# Antibody substitutions against a bacterial GIY-YIG domain-containing protein

The target is a GIY-YIG domain-containing protein from bacteria.

Target sequence: MYYVYILQSEKDKSRYIGATADLQKRVKQHNGHGTKSTKLKTPYILLWYCTFVEKEKAYAFEKYLKSSSGYAFTKKRLI

Starting antibody Fv, numbered sequentially along each chain: VH: EVQLVQSGAEVKKPGASVKVSCKASGYTFTKHVIHWVRQAPGQGLEWIGGIQPGIDFAFYRRKFQGRVTMTADTSTSTVYMELSSLRSEDTAVYYCARWDQFEQYYHYWGQGTLVTVSS VL: DVQVTQSPSSLSASVGDRVTITCRSSWSVTNSYGRNFLSWYLHKPGKAPQLLIYEASNRASGVPDRFSGSGSGTDFTLTISSLQPEDFATYYCQQTRNAPLTFGQGTKVEIK

Co-folded model of the target and the binder:
Amino acid sequence: MYYVYILQSEKDKSRYIGATADLQKRVKQHNGHGTKSTKLKTPYILLWYCTFVEKEKAYAFEKYLKSSSGYAFTKKRLI
Amino acid sequence: EVQLVQSGAEVKKPGASVKVSCKASGYTFTKHVIHWVRQAPGQGLEWIGGIQPGIDFAFYRRKFQGRVTMTADTSTSTVYMELSSLRSEDTAVYYCARWDQFEQYYHYWGQGTLVTVSS
Amino acid sequence: DVQVTQSPSSLSASVGDRVTITCRSSWSVTNSYGRNFLSWYLHKPGKAPQLLIYEASNRASGVPDRFSGSGSGTDFTLTISSLQPEDFATYYCQQTRNAPLTFGQGTKVEIK
Repeated sequence: MYYVYILQSEKDKSRYIGATADLQKRVKQHNGHGTKSTKLKTPYILLWYCTFVEKEKAYAFEKYLKSSSGYAFTKKRLI
Repeated sequence: EVQLVQSGAEVKKPGASVKVSCKASGYTFTKHVIHWVRQAPGQGLEWIGGIQPGIDFAFYRRKFQGRVTMTADTSTSTVYMELSSLRSEDTAVYYCARWDQFEQYYHYWGQGTLVTVSS
Repeated sequence: DVQVTQSPSSLSASVGDRVTITCRSSWSVTNSYGRNFLSWYLHKPGKAPQLLIYEASNRASGVPDRFSGSGSGTDFTLTISSLQPEDFATYYCQQTRNAPLTFGQGTKVEIK
């Protein structure tokens, strides 16, 4: 099972889009020591997520959400 | 029918911890986020944070970071909120509510749990 | 954080009155597509809050049509066209565009 998720930093309100096979582990990294890109902006709030059976579809969707057309889709249909 | 049933009222001393439960039924527990909201006497509603049980992802309002822990037990369809280092200002009715991630509202609420912190 | 201020803090009214409650946020809660991340709740002592309006203007299932919502950006209004005995309660708006999710301080509607 593969996950695509949208987080928001409570600190500066910026959004983070990610994909992972292990969301529990990834979430602990974001709210604990974090990755370098997320470390300075904790805590993060889960705005939205979805699941995929196929790995490549999950990562393709993450890439789409990070594009300008994916941004527009997100505002219209997701959050 | 969707139901959220919370544990009963608690009386605690300052410095103690409290753990409130919220048992869900009537829907797929792991597919929905549960938020916690409280109301202190004479005050408005205050958002505390939430948890997605299916991915075991908890997130907290900054002011509660370090004092609140949210967990879920998928075998009993129950979420828990634990608040530590209690102060008198933590006296409140605590609600769990099911979050709608698309429309951004709470349609389903628990009945509330009164937590009283007094010496 | 997005601050949300309701006006008035309280009001006294009679059954049949038209009631208007305003909600003002410190930052826009309308996204670039025009969606309004603003909801209204009714709350009575001893009961859970009840959703009335979501996305500023949509009535939740089972909510009477005397309740209506409007507004965008930073300014929103809840209107009760003809107040009924069961409508005496405290009303809250909530913004959900940015964390932390924040409620207004509430508007208590009391019997005159």

All structures and binding outcomes here are computed predictions, and none has been measured.

## Heavy-chain F57S

Q: What happens when serine replaces Phe57 in CDR-H2?

A: The variant is predicted to bind more weakly. Phe57 rests against target Leu7, Val27 and Leu46, whereas the serine variant cannot be placed confidently on the target. A small polar side chain is probably a poor match for this hydrophobic patch. The starting design remains the incumbent, the best so far.

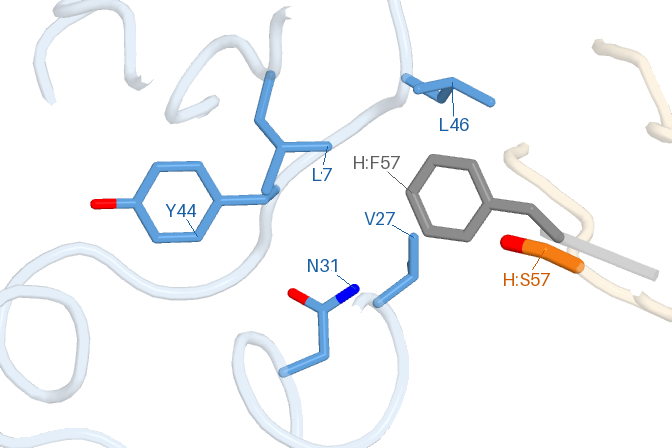
Heavy-chain F57S, with the old side chain in gray, the new one in orange, and target residues including Leu7, Val27 and Leu46 in blue. The close-ups each come from a single predicted structure, whose polar contacts are dashed; only those that persist from model to model count as bonds in the text.

## Heavy-chain F102W

Q: How does a larger aromatic ring fare at position 102 in CDR-H3?

A: Predicted binding is essentially unchanged. Phe102 contacts target Trp48, and tryptophan reaches Leu78 as well. Elsewhere, light-chain Arg97 gains a backbone hydrogen bond to target Arg15, while heavy-chain Asp56 loses its packing against target Gln24. The extra reach brings no net benefit, so Phe102 stays.

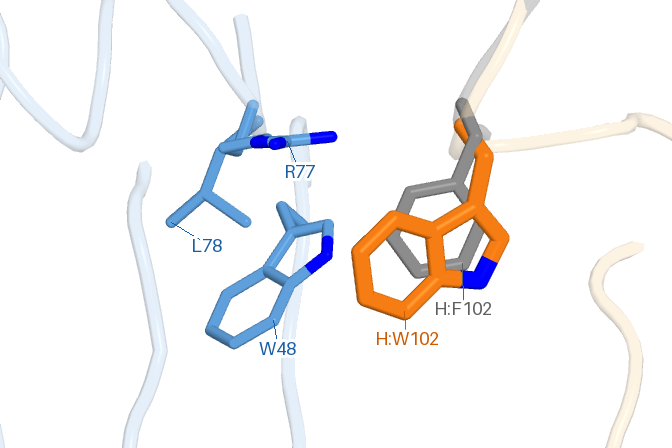
Heavy-chain F102W beside target Trp48, Arg77 and Leu78.

## Heavy-chain Q101F

Q: What does phenylalanine do in place of Gln101, also in CDR-H3?

A: Predicted affinity decreases sharply. Gln101 lies against target Trp48 and hydrogen-bonds to the backbone of target Tyr49. Phenylalanine cannot make that bond, and its ring may crowd the site, although there is no reliable model of the variant complex to confirm this.

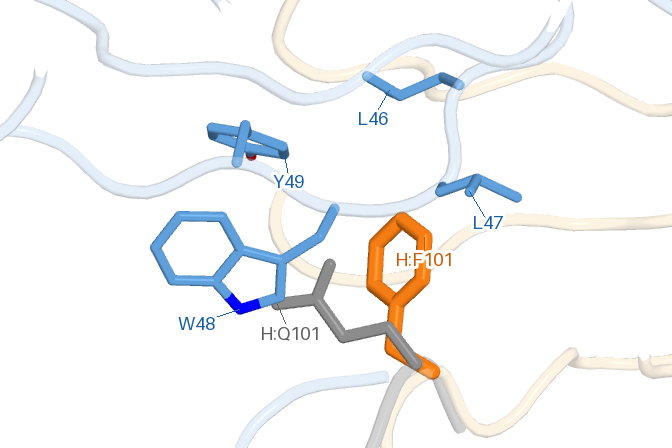
Heavy-chain Q101F with target Leu46, Leu47, Trp48 and Tyr49.

## Heavy-chain Q101I

Q: And if Gln101 becomes isoleucine?

A: This variant is a poorer predicted binder than the incumbent. Its position on the target is uncertain, but isoleucine also lacks the amide that bonds to the backbone of target Tyr49. That suggests the problem goes beyond the bulk of a ring. Gln101 is kept.

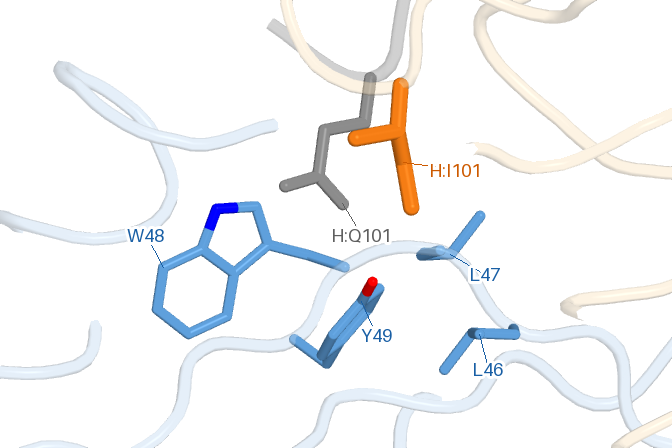
Heavy-chain Q101I alongside the target strand from Leu46 to Tyr49.

## Light-chain Y33R

Q: What follows from exchanging Tyr33 in CDR-L1 for arginine?

A: The substitution is predicted to impair binding severely. Tyr33 sits against Lys75 and Lys76 on a target helix, and the arginine variant has no dependable binding geometry. An aromatic ring can lie along the hydrocarbon part of a lysine, whereas another positive charge is likely to be repelled. Tyr33 stays.

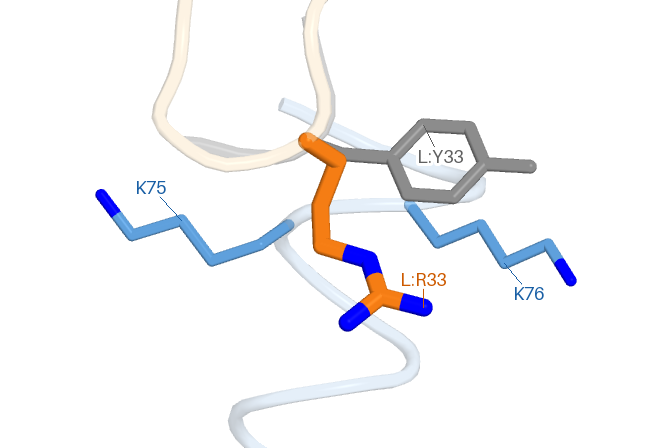
Light-chain Y33R next to target Lys75 and Lys76.

## Heavy-chain Q52V

Q: How does valine compare with Gln52 in CDR-H2?

A: The variant is predicted to bind far more tightly and becomes the incumbent. Gln52 contacts target Leu46 and Tyr49 and hydrogen-bonds to the latter, while valine keeps only the packing against Tyr49.

The neighbors also adjust. Heavy-chain Asp56 trades packing against target Gln24 for a backbone hydrogen bond to it, and heavy-chain Phe57 leaves target Leu7 and meets Gln24. Farther away, light-chain Asp1 approaches the like-charged target Glu10. The contacts alone do not explain so large a gain, but a compact nonpolar residue may seat the loop better and avoid the cost of burying an amide.

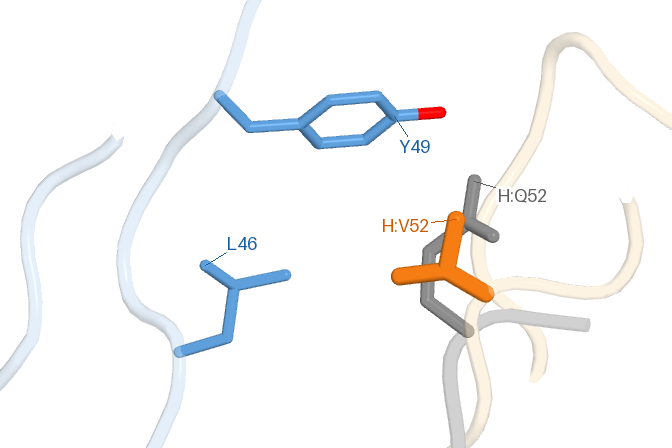
Heavy-chain Q52V with target Leu46 and Tyr49.

## Heavy-chain Q101L

Q: With Val52 in place, what is the effect of leucine at position 101?

A: Predicted binding is reduced. Leucine contacts target Trp48 and Tyr49, but glutamine's hydrogen bond to the Tyr49 backbone disappears. Together with the phenylalanine and isoleucine variants, this suggests that hydrophobic contact cannot make up for leaving the target strand without its polar partner. The incumbent stands.

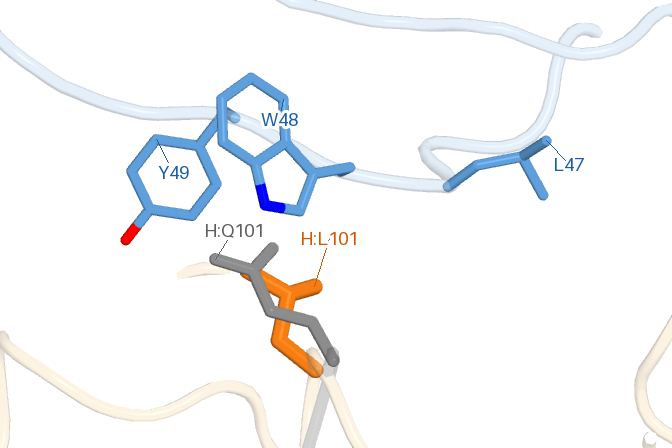
Heavy-chain Q101L near target Leu47, Trp48 and Tyr49.

## Light-chain A99N

Q: What if Ala99 in CDR-L3 becomes asparagine?

A: The result is a much poorer predicted binder. Ala99 uses its backbone to hydrogen-bond to target Gln8 and Lys13, and it nestles against target Ile45. The variant's contacts cannot be established, but a larger side chain could push that backbone away from its partners. Alanine is retained.

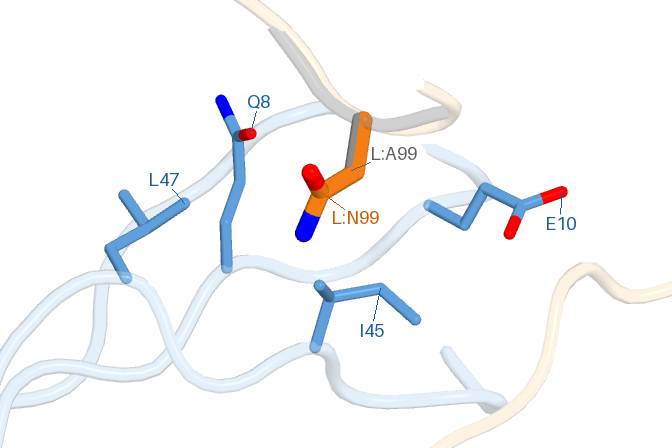
Light-chain A99N, overlaid on the earlier design's pose, with target Gln8, Glu10, Ile45 and Leu47.

## Heavy-chain F59L

Q: How does the design respond to leucine in place of Phe59 in CDR-H2?

A: Predicted affinity decreases steeply. Phe59 covers Ile45 and Leu46 on a target strand, and with leucine the modelled complex becomes unreliable. Since both side chains are hydrophobic, the size or flat face of the ring probably matters here. Phe59 stays.

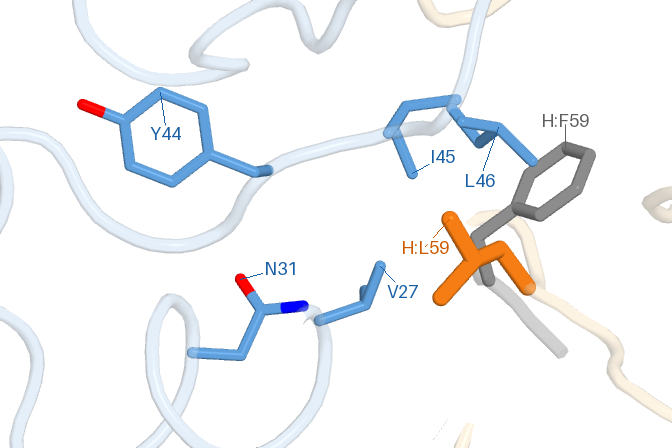
Heavy-chain F59L among target Val27, Asn31, Tyr44, Ile45 and Leu46.

## Heavy-chain V52A

Q: What comes of shortening Val52 to alanine?

A: The variant is predicted to bind more weakly. Alanine still contacts target Tyr49, and heavy-chain Ile55 now does too, but heavy-chain Phe57 loses touch with target Gln24. Valine's branched side chain may fill the space and support the loop better than a single methyl group. Val52 is carried forward.

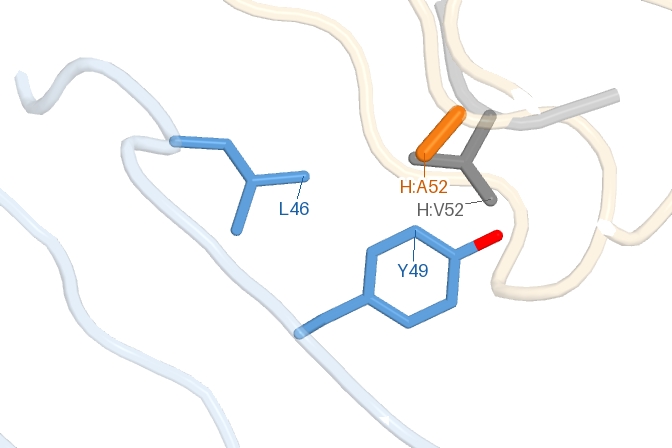
Heavy-chain V52A beside target Leu46 and Tyr49.

## Heavy-chain F102S

Q: What happens when Phe102 gives way to serine?

A: Predicted affinity stays about the same. In the incumbent, Phe102 contacts target Trp48 and Leu78, whereas serine only grazes Leu78. The ring apparently contributes little on balance, a reminder that a visible contact need not be an important one. The incumbent is unchanged.

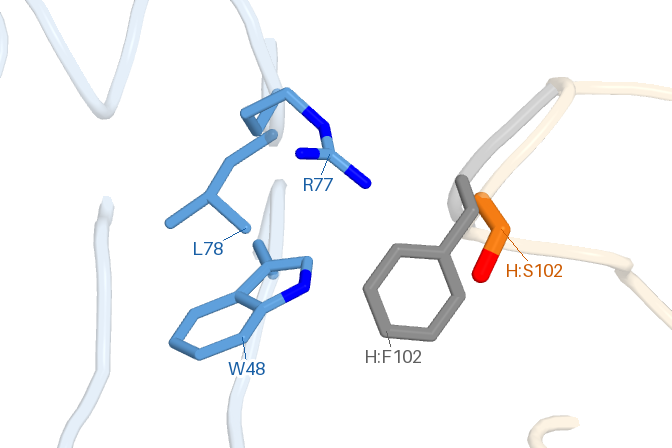
Heavy-chain F102S with target Trp48, Arg77 and Leu78.

## Light-chain N31D

Q: How does aspartate fare in place of Asn31 in CDR-L1?

A: Predicted binding is greatly reduced. Asn31 hydrogen-bonds to the backbone of target Lys75, and no trustworthy arrangement emerges for the variant. A negative charge might look attractive near a lysine, but the likely partner is a backbone carbonyl. Asparagine can donate a hydrogen bond to that oxygen, while charged aspartate cannot. Asn31 stays.

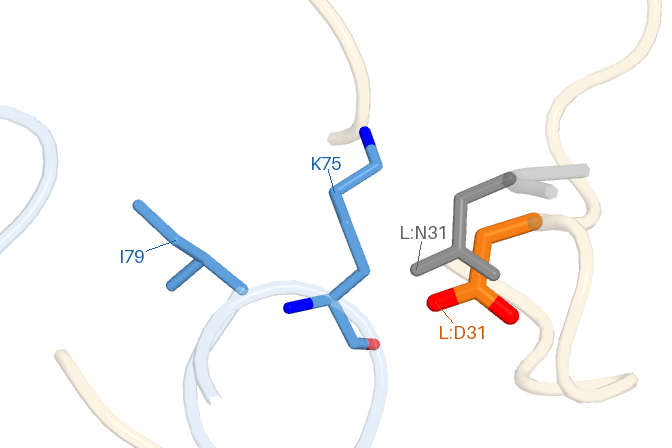
Light-chain N31D near target Lys75 and Ile79.

## Light-chain N31T

Q: What about threonine at the same position?

A: This substitution is predicted to impair binding and is set aside. Threonine only brushes target Lys75 and Ile79, without asparagine's hydrogen bond, and heavy-chain Phe102 loses contact with target Leu78. The hydroxyl can act as a donor but sits closer to its own backbone, so the position seems to need reach as well as suitable chemistry.

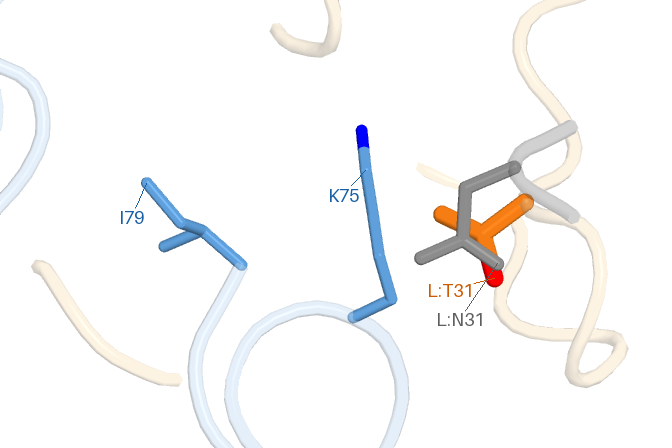
Light-chain N31T with target Lys75 and Ile79.

## Heavy-chain Q104R

Q: What does arginine do in place of Gln104 in CDR-H3?

A: Predicted affinity increases, making this variant the incumbent. Gln104 hardly reaches target Leu47 and Ile79, but arginine hydrogen-bonds to the Leu47 backbone and lies against Ile79. Light-chain Trp27 also gains contact with target Lys13, and light-chain Arg35 adds hydrogen bonds to the backbone of target Lys76 and Arg77. The longer side chain appears to bridge a gap and may help settle the neighboring light-chain loop.

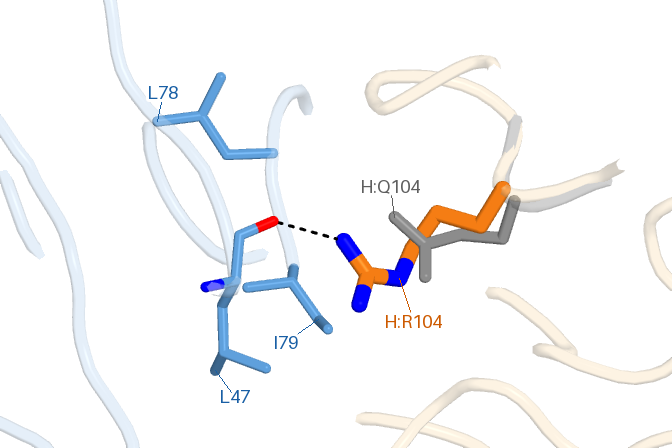
Heavy-chain Q104R beside target Leu47, Leu78 and Ile79.

## Heavy-chain F57L

Q: In the design carrying Val52 and Arg104, how does leucine compare with Phe57?

A: The variant is a better predicted binder and takes over as the incumbent. Leucine keeps the contacts with target Leu23, Gln24 and Val27 but gives up Leu46. Heavy-chain Val33 also loses contact with target Tyr49, as does light-chain Trp27 with target Lys13.

These losses do not explain the improvement. Leucine may fit the target helix more comfortably while preserving the hydrophobic character that serine lacks.

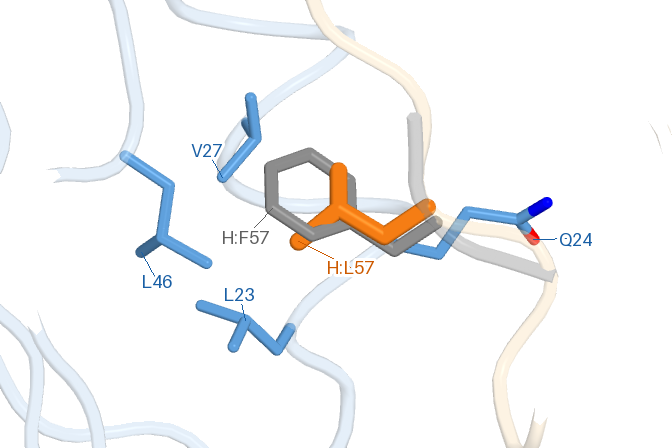
Heavy-chain F57L with target Leu23, Gln24, Val27 and Leu46.

## Light-chain A99R

Q: What is the effect of replacing Ala99 with arginine?

A: The variant is predicted to bind far more weakly. Alanine sits close to target Ile45, with its backbone bonded to target Gln8 and Lys13, but where the arginine variant would sit is unclear. Arginine and asparagine differ in charge and are both larger than alanine, which points to limited room. Ala99 remains.

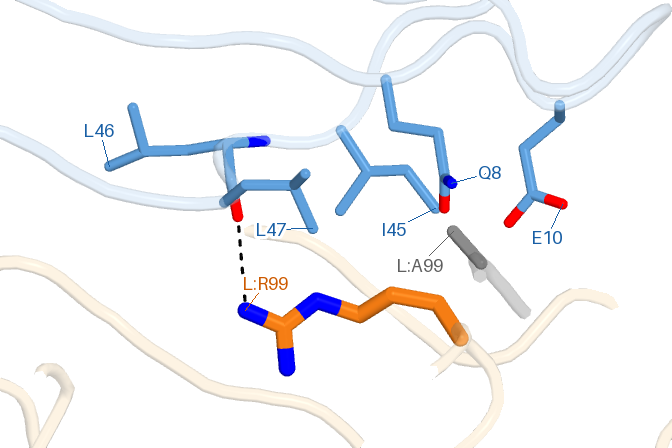
Light-chain A99R among target Gln8, Glu10, Ile45, Leu46 and Leu47.

## Heavy-chain F102L

Q: How does leucine perform at position 102?

A: Predicted binding is effectively unchanged, so Phe102 is kept. Leucine retains the contact with target Leu78 and loses the one with Trp48. With tryptophan, serine and leucine all comparable to phenylalanine, this position seems tolerant of changes in both size and polarity.

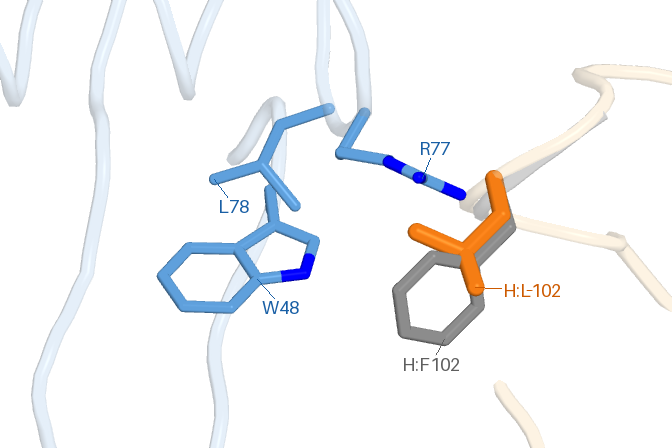
Heavy-chain F102L near target Trp48, Arg77 and Leu78.

## Light-chain R35Q

Q: What happens when glutamine replaces Arg35 in CDR-L1?

A: Predicted affinity decreases greatly, and the incumbent stands. Arg35 hydrogen-bonds to the backbone of target Arg77 and Leu78, while glutamine makes only glancing contact with target Lys76 and Arg77. Arginine's length and positive charge probably suit the exposed carbonyls at the end of this helix.

The effects spread. Heavy-chain Arg104 shifts its hydrogen bond from the backbone of target Leu47 to that of Leu78. Light-chain Asn31 loses its packing against target Lys75 and its bond to the Ile79 backbone. A new contact between heavy-chain Gln65 and target Pro43 evidently does not compensate.

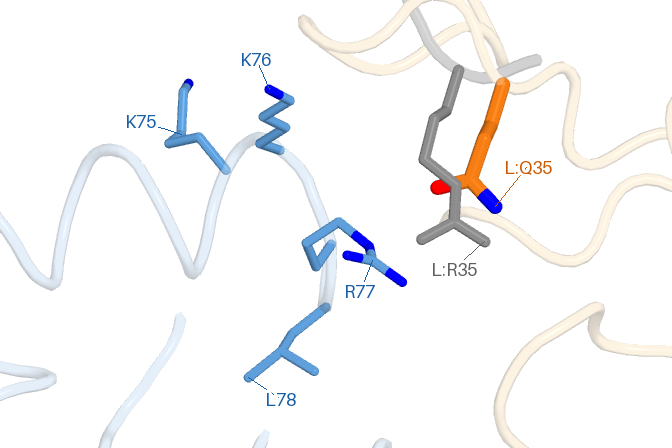
Light-chain R35Q with target Lys75, Lys76, Arg77 and Leu78.

## Heavy-chain Q52V + F57L + Q104R

The best design of the series carries heavy-chain Q52V + F57L + Q104R and an unchanged light chain. It is predicted to bind far more tightly than the starting design, and its interface is modelled with confidence.

Final sequence: VH: EVQLVQSGAEVKKPGASVKVSCKASGYTFTKHVIHWVRQAPGQGLEWIGGIVPGIDLAFYRRKFQGRVTMTADTSTSTVYMELSSLRSEDTAVYYCARWDQFERYYHYWGQGTLVTVSS VL: DVQVTQSPSSLSASVGDRVTITCRSSWSVTNSYGRNFLSWYLHKPGKAPQLLIYEASNRASGVPDRFSGSGSGTDFTLTISSLQPEDFATYYCQQTRNAPLTFGQGTKVEIK

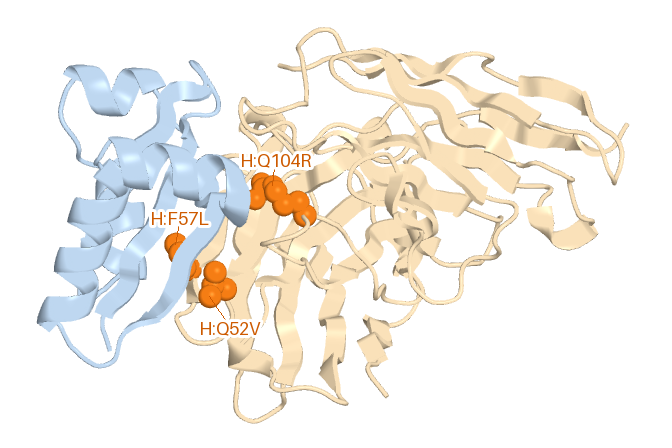
The final complex, with the target in pale blue, the antibody in pale orange and the side chains of heavy-chain Q52V + F57L + Q104R as orange spheres.

## What this target wants from a binder

In CDR-H2, the predictions favor hydrophobic side chains of particular sizes: heavy-chain Val52 against target Tyr49, Leu57 against the target helix at Leu23, Gln24 and Val27, and Phe59 over target Ile45 and Leu46. The preference is local, since swapping phenylalanine for leucine improves predicted binding at position 57 and greatly reduces it at 59.

They also favor hydrogen-bond donors that reach the target's backbone. Heavy-chain Gln101 serves target Tyr49, and heavy-chain Arg104 serves target Leu47. At the target's C-terminal end, light-chain Asn31 bonds to target Lys75 and Ile79, and light-chain Arg35 to target Arg77 and Leu78.

Two more light-chain positions appear to support the interface: an uncharged aromatic Tyr33 against target Lys75 and Lys76, and a small Ala99 whose backbone meets target Gln8 and Lys13. Heavy-chain position 102 leaves the most freedom among those tested.

In the heavy chain, the predictions argue against hydrophobic replacements for Gln101, serine at 57, losing the ring at 59, and either glutamine or alanine at 52. In the light chain, they argue against a positive charge at 33, extra bulk at 99, and shortening or removing the donors at 31 and 35.